# Substitutions in a nanobody against a bacterial target protein

The target is a bacterial gamma-butyrobetaine hydroxylase-like N-terminal domain-containing protein: MPTPTELNLHRQTRVLEIAFDDGSHFNLPCELLRVYSPSAEVQGHGPGERVLQVGKEDVNIERIEPVGHYAVCLHFDDEHNTGIYSWDYLYRLGTNQEAMWQEYLAELEKAGHKRRAMDS

The starting binder is a nanobody (VHH): QLQLVESGGGLVQAGGSLRLSCTASGFTPVAGWFRQGPGKEREFVASINWSNGIRYYADSVKGRFTISRDNAKNTLYLQMNSLKSEDTAVYYCATSDLNRLQLGDPSEYDYWGKGTRVTVSS

A model of the two together, with the target as the first chain:
Amino acid sequence: MPTPTELNLHRQTRVLEIAFDDGSHFNLPCELLRVYSPSAEVQGHGPGERVLQVGKEDVNIERIEPVGHYAVCLHFDDEHNTGIYSWDYLYRLGTNQEAMWQEYLAELEKAGHKRRAMDS
Amino acid sequence: QLQLVESGGGLVQAGGSLRLSCTASGFTPVAGWFRQGPGKEREFVASINWSNGIRYYADSVKGRFTISRDNAKNTLYLQMNSLKSEDTAVYYCATSDLNRLQLGDPSEYDYWGKGTRVTVSS
């Protein structure tokens, strides 16, 4: 399993940058990380129970705390801090980023929610 | 009392390399390098978490500088490659009791060295 070697939070662009020892390098938007938080509050108690997160276009990460040797807790400025992001999960978010983003947009449309105007 | 001693500063030509060392008398969860150039405020350069080895860099040094550590010697290193005149500064080693992965604010660091001067000439 790849392990992270570098982690940089870009607060102005709201991007978490992470590099892995296999040479992979990902830029993960804070919104993506927030709406796919692995916390029970977001994922629910079983398969298919994920709670659609809306209005998170402007969230940022305030701080990043290690959890053991396998994960981080991301502390968002909307006070969400219950998600434990394993290195494996972050790697999977990075590799599947576009598909997961398109799925989220489709979920918003199906639920009748419109994202606020975003910089392109 | 925790003490930090930097060494390795000096005069180097642009494009050159230099390696800074910082020896600590004890352990803290996070260690980093800061620098203060002429007429500028102290700015973050790089940090490393002792337990997992994950590193964090300022954009201005990314790809050119490498932070590392040697646990057996309680020593923090900053390898500086492709040096530019704007890298001229007093470089400070610092450590923090806060166990986080992104510590770039000087106020979050508890212990500081006296600094070592790096001068990059053209």

Every structure and every effect on binding reported here comes from computation, not experiment. Numbering is sequential along each chain and follows no antibody scheme.

## The site

The site lies mostly on target strands, including Thr5 to His10, Glu17 and Arg63 to Pro66, with Pro4 and His69 in loops and Trp87 in a helix.

Binder residues Ile54 to Tyr57 run along the first of these stretches, while binder Lys62 forms salt bridges with target Glu6 and Glu17. Binder residues Asn99 to Leu101 meet target Arg63 to Pro66, and binder Gln102 rests on target Leu9.

Each variant is compared with the baseline, the best design so far.

## Gln102Val

Scored Gln102Val. Verdict: a large predicted loss. Glutamine lies against target Leu9, whereas the valine variant cannot be placed reliably on the target. A short, branched side chain may offer too little reach in this background. Gln102 stays.

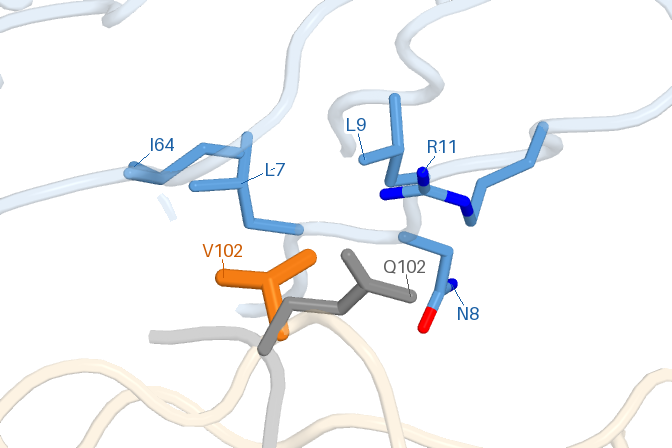
Gln102Val near target Leu7, Leu9 and Ile64, with the old side chain gray, the new one orange and target residues blue. Throughout, dashed lines are the polar contacts of just the one model drawn; the text counts only contacts that most of the models share.

## Arg100Lys

Arg100Lys is worth a look, because it is predicted to impair binding. Arginine sits against target Arg63, bringing two positive charges close. Lysine keeps the contact without that close approach, so the contacts do not explain the loss. Arg100 stays.

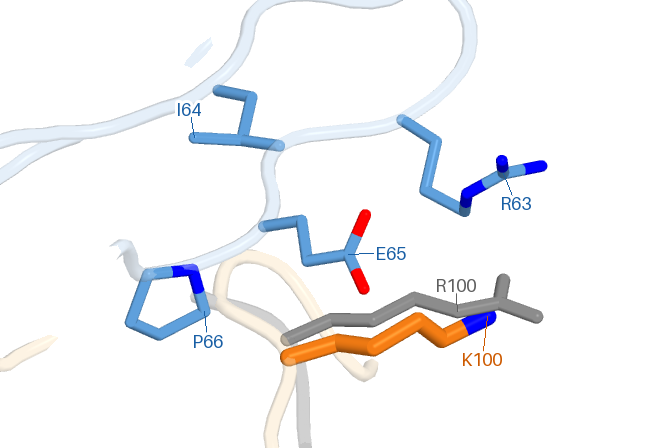
Arg100Lys beside target Arg63 to Pro66.

## Asn99Thr

In silico, Asn99Thr should lower affinity sharply. Asparagine leans on target Pro66, and with threonine no dependable complex emerges. Branching next to the backbone may disturb the binder loop's shape. Asn99 is retained.

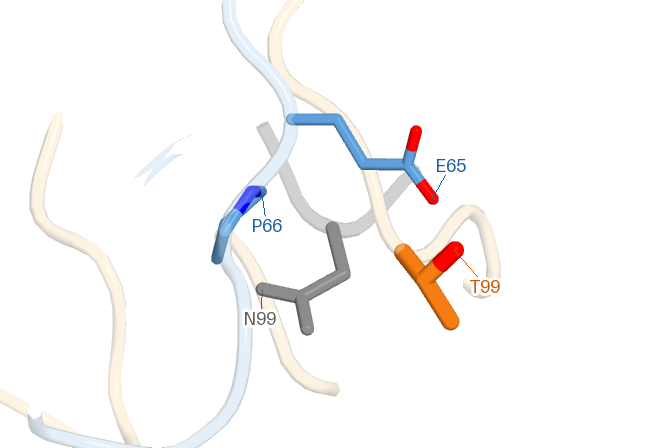
Asn99Thr near target Glu65 and Pro66.

## Gly104Asp

Scored Gly104Asp. Verdict: a predicted gain. Glycine has no consistent partner, while aspartate forms a salt bridge with target Arg11. Pairing a carboxylate with this positive side chain probably accounts for the improvement. Asp104 enters the baseline.

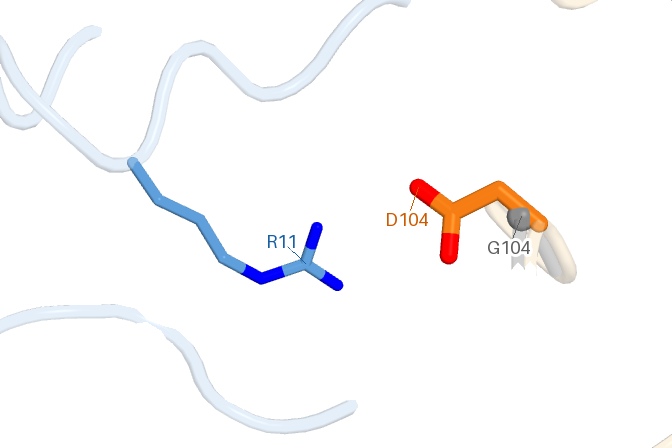
Gly104Asp with target Arg11.

## Arg100Gly

Arg100Gly merits a look, because it weakens modelled binding. Glycine removes the like charge near target Arg63, but also the packing there, and only grazes target Ile64 and Pro66. Binder Gln102 also loses a hydrogen bond that it makes to the target Leu7 backbone in the current baseline. Lost packing and added flexibility may outweigh the charge relief. Arg100 stays.

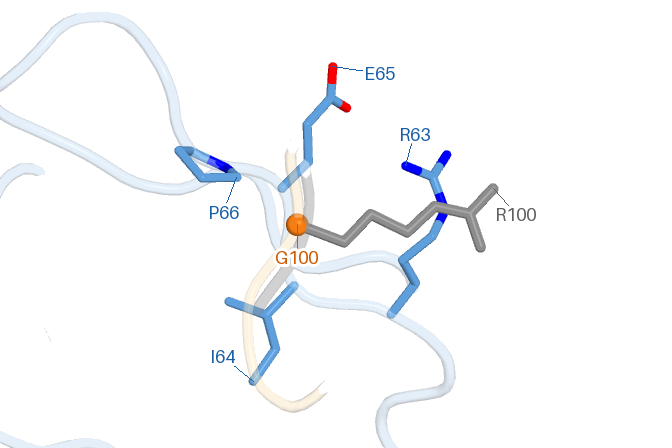
Arg100Gly alongside target Arg63 to Pro66.

## Arg55Asn

In silico, Arg55Asn should greatly reduce affinity. Arg55 hydrogen-bonds backbone to backbone with target Thr5 and Leu7, but the variant has no convincing bound arrangement. Asparagine generally favors extended strands less than arginine does, which could undermine this pairing. Arg55 is kept.

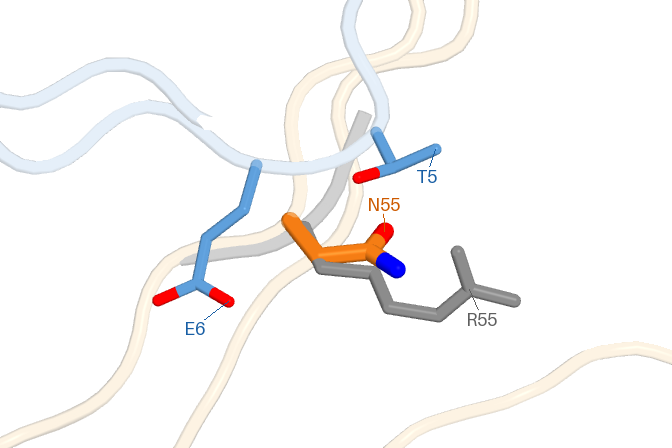
Arg55Asn overlaid on the earlier design's pose, near target Thr5 and Glu6.

## Asn49His

Scored Asn49His. Verdict: a computed gain. Asparagine only brushes target Pro66, whereas histidine packs against it. The flat imidazole plausibly gives the proline ring a broader surface to rest on. His49 joins Asp104 in the baseline.

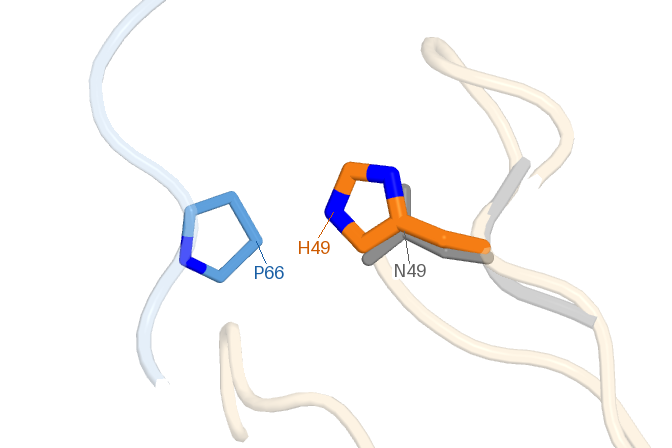
Asn49His with target Pro66.

## Arg55Thr and Tyr56Thr

Arg55Thr with Tyr56Thr is worth a look, because the pair is expected to impair binding severely. In the baseline, Arg55 pairs with the backbone of target Thr5 and Leu7, and Tyr56 covers target Asn8. The variant's placement is uncertain. Shortening either side chain could matter, and their effects cannot be separated. Neither is kept.

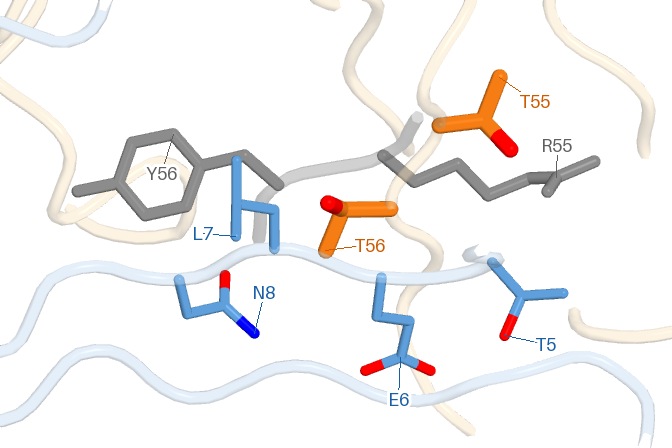
Arg55Thr and Tyr56Thr along target Thr5 to Asn8.

## Arg55Tyr

In silico, Arg55Tyr should lower affinity substantially. Tyrosine adds packing against target Thr5 and Glu6 and keeps the backbone bond to Thr5, but loses the one to Leu7. Binder Tyr57 also leaves target Glu6, and binder Gln102 loses its bond to the target Leu7 backbone. The ring seems to gain local contact at the expense of strand alignment. Arg55 stays.

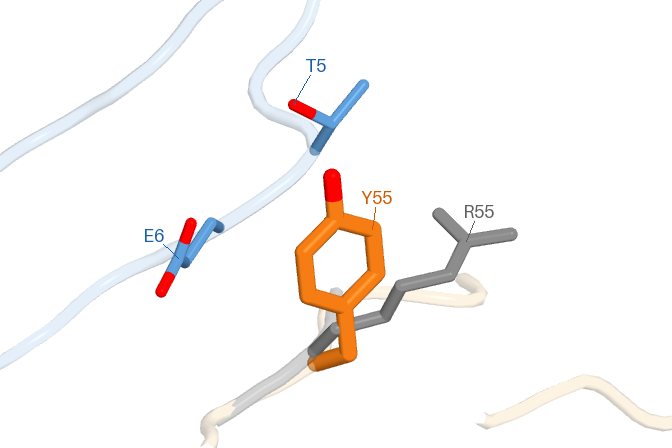
Arg55Tyr beside target Thr5 and Glu6.

## Leu101Phe

Scored Leu101Phe. Verdict: predicted to be about neutral. Both residues hydrogen-bond backbone to backbone with target Ile64 and contact Ile64 and Pro66. Phenylalanine also reaches target Leu7, Glu65 and Val72, but binder His49 loses its contact with Pro66. These changes may cancel. Leu101 remains.

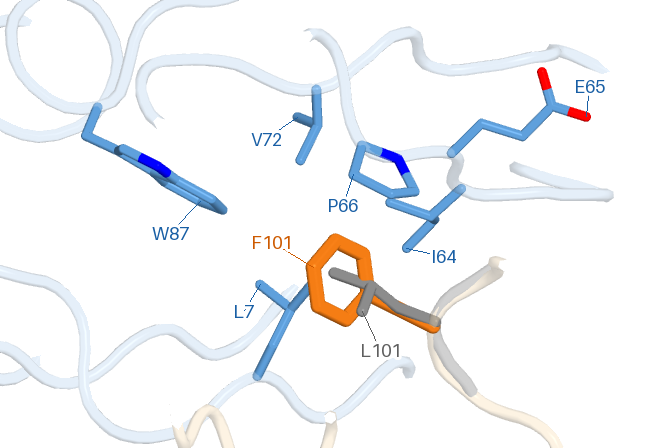
Leu101Phe among target Leu7, Ile64, Pro66, Val72 and Trp87.

## Ile54Tyr

Ile54Tyr deserves a look, because predicted binding falls steeply. Isoleucine nestles against target Pro4, Glu6, Leu7 and Trp87, while the tyrosine variant finds no reliable position. This largely nonpolar patch may lack room for a long ring with a polar tip. Ile54 stays.

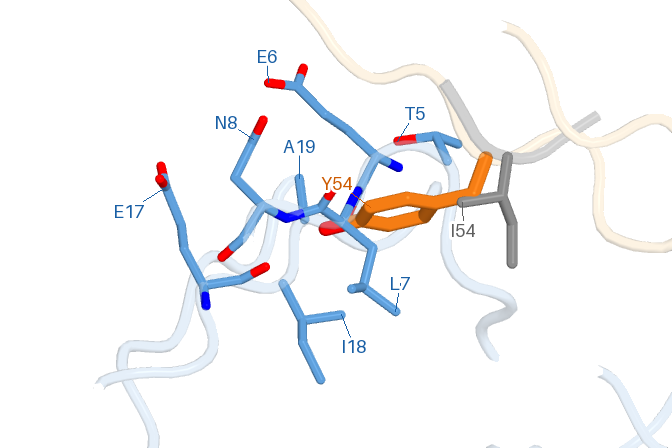
Ile54Tyr overlaid on the earlier design's pose, near target Thr5 to Asn8 and Glu17 to Ala19.

## Ser51Glu

In silico, Ser51Glu should leave affinity about the same. Serine skims target His69, and glutamate makes fuller contact. The cost of restraining a longer, charged side chain may offset that packing. Ser51 is retained.

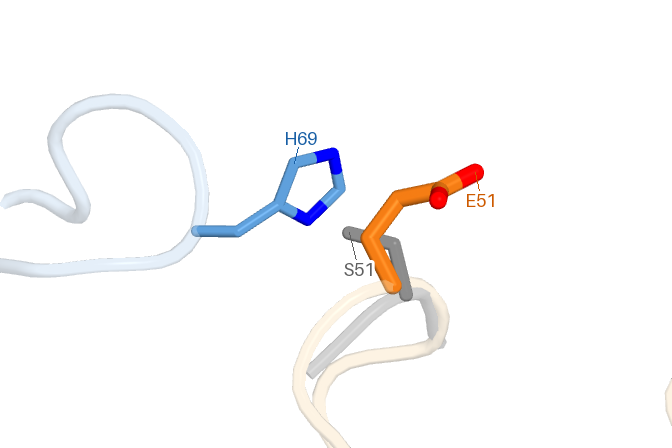
Ser51Glu with target His69.

## Gly53Leu

Scored Gly53Leu. Verdict: a predicted loss. Either residue makes only glancing contact with target Thr5, but with leucine, binder Gln102 loses its hydrogen bond to the target Leu7 backbone. Glycine may permit a backbone shape that seats the binder better. Gly53 stays.

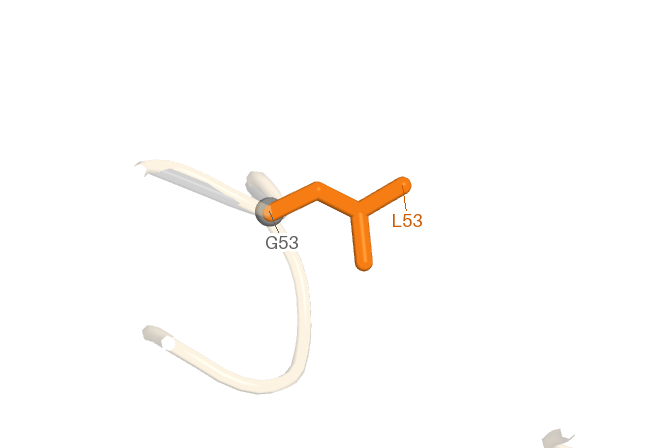
Gly53Leu, with no target residue close enough to be drawn.

## Gln102Tyr

Gln102Tyr is worth a look, because it is computed to weaken binding. In this baseline, glutamine hydrogen-bonds to the backbone of target Leu7 and Leu9 and packs against Asn8 and Leu9. Tyrosine spreads across target Leu7, Asn8, Leu9 and Arg11 but keeps only the Leu9 bond. Binder Ile54 and Tyr56 lose contact with target Leu7 and Asn8, respectively, suggesting that the ring displaces them. Gln102 stays.

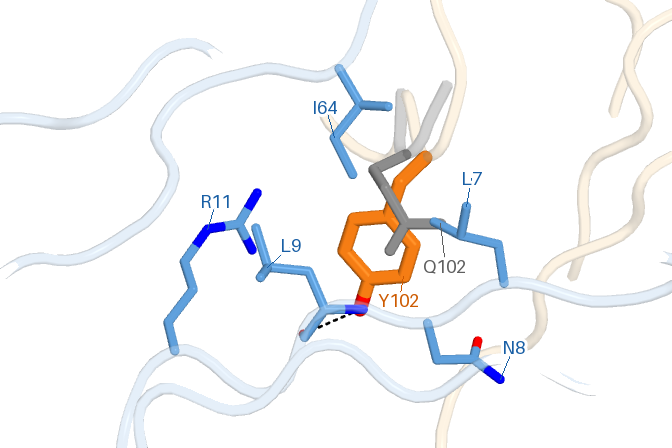
Gln102Tyr near target Leu7, Asn8, Leu9 and Arg11.

## Arg100Tyr and Gln102Leu

In silico, Arg100Tyr with Gln102Leu should raise affinity. Tyr100 lies against target Arg63 and Glu65, preserving packing without arginine's like charge. Leu102 trades glutamine's hydrogen bonds for nonpolar contact with target Leu7, Leu9 and Ile64.

Elsewhere, binder Ser51 gains a hydrogen bond to target His69, and binder Glu108 gains a salt bridge with target Arg63. Both substitutions look chemically suited to their surroundings, but neither can be credited alone. Both enter the baseline.

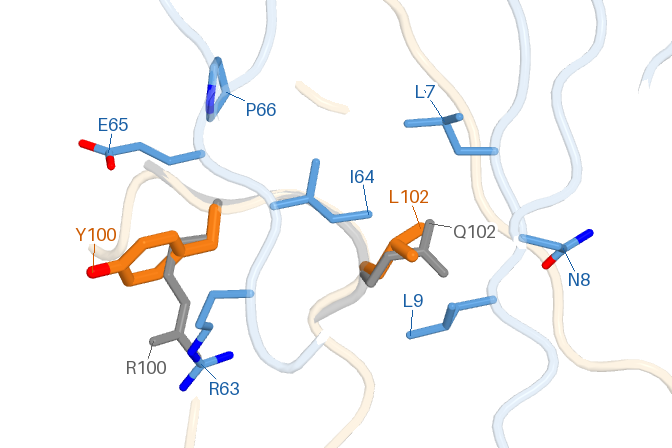
Arg100Tyr and Gln102Leu with target Leu7 to Leu9 and Arg63 to Pro66.

## Leu98Arg and Leu102Val

Scored Leu98Arg with Leu102Val. Verdict: little predicted change. Neither residue at binder position 98 has a lasting target contact. Of leucine's partners, Val102 keeps only target Leu9, while binder Leu101 picks up target Leu7, perhaps compensating. Valine at 102 fares far worse in the starting design, so its effect apparently depends on the other residues present. Neither substitution is carried forward.

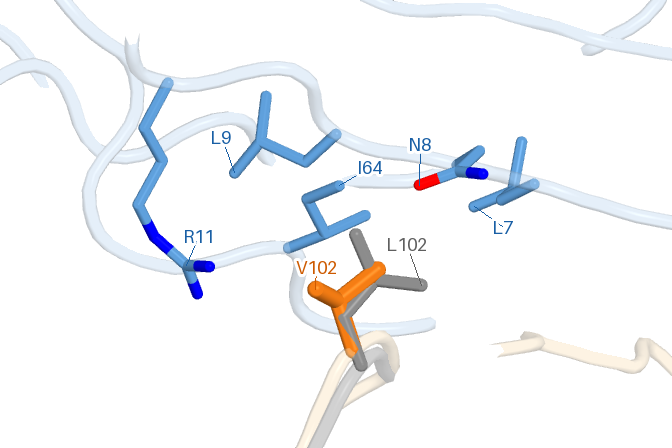
Leu102Val near target Leu7, Leu9 and Ile64.

## Arg55Gln and Tyr56Phe

Arg55Gln with Tyr56Phe merits a look, because the pair hardly moves predicted binding. Gln55 preserves the backbone bonds to target Thr5 and Leu7, and Phe56 still covers target Asn8. The arginine charge and tyrosine hydroxyl therefore seem dispensable here. The baseline is unchanged.

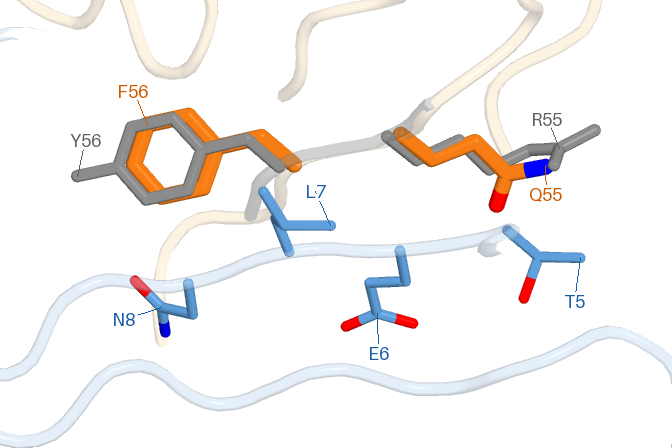
Arg55Gln and Tyr56Phe along target Thr5 to Asn8.

## The resulting design

The best design carries Asn49His, Arg100Tyr, Gln102Leu and Gly104Asp. It is predicted to bind far better than the start, and its interface is modelled with confidence.

Its sequence: QLQLVESGGGLVQAGGSLRLSCTASGFTPVAGWFRQGPGKEREFVASIHWSNGIRYYADSVKGRFTISRDNAKNTLYLQMNSLKSEDTAVYYCATSDLNYLLLDDPSEYDYWGKGTRVTVSS

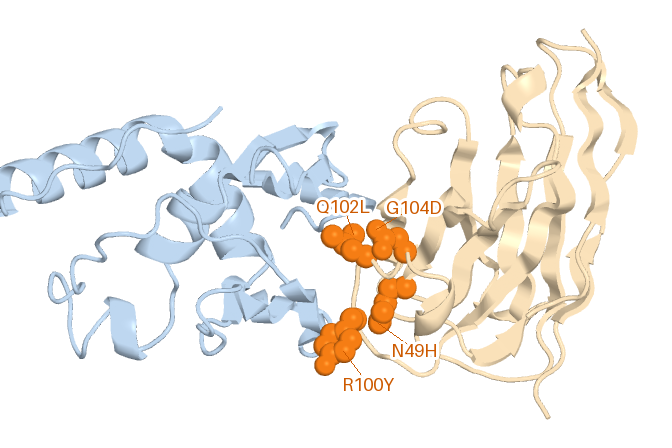
The whole final complex, with the target pale blue, the binder pale orange and side chains that differ from the start as orange spheres.

## What this target wants

The predictions favor backbone pairing with two target strands: binder position 55 with target Thr5 and Leu7, and binder position 101 with target Ile64. Long, flexible arginine or glutamine appears to suit 55, while leucine or phenylalanine serves at 101.

Around these anchors, they favor binder Ile54 against the patch containing target Trp87, an aromatic ring at 56 over target Asn8, and binder His49 and Asn99 against target Pro66. Tyrosine at 100 and leucine at 102 are favored as a pair, the first beside target Arg63 and the second on target Leu7, Leu9 and Ile64.

Complementary charges complete the modelled interface, with binder Lys62 meeting target Glu6 and Glu17, and binder Glu108 meeting target Arg63. Aspartate at binder position 104 is also favored, although its salt bridge to target Arg11 is not among the final design's contacts.

On the binder, the predictions argue against leucine at 53, tyrosine at 54, 55 or 102, asparagine at 55, threonine at 99 or at 55 and 56 together, and lysine or glycine at 100. Valine at 102 is risky unless the background supports it. Extra bulk is disfavored where it costs hydrogen bonds to the target's backbone and dislodges neighboring contacts.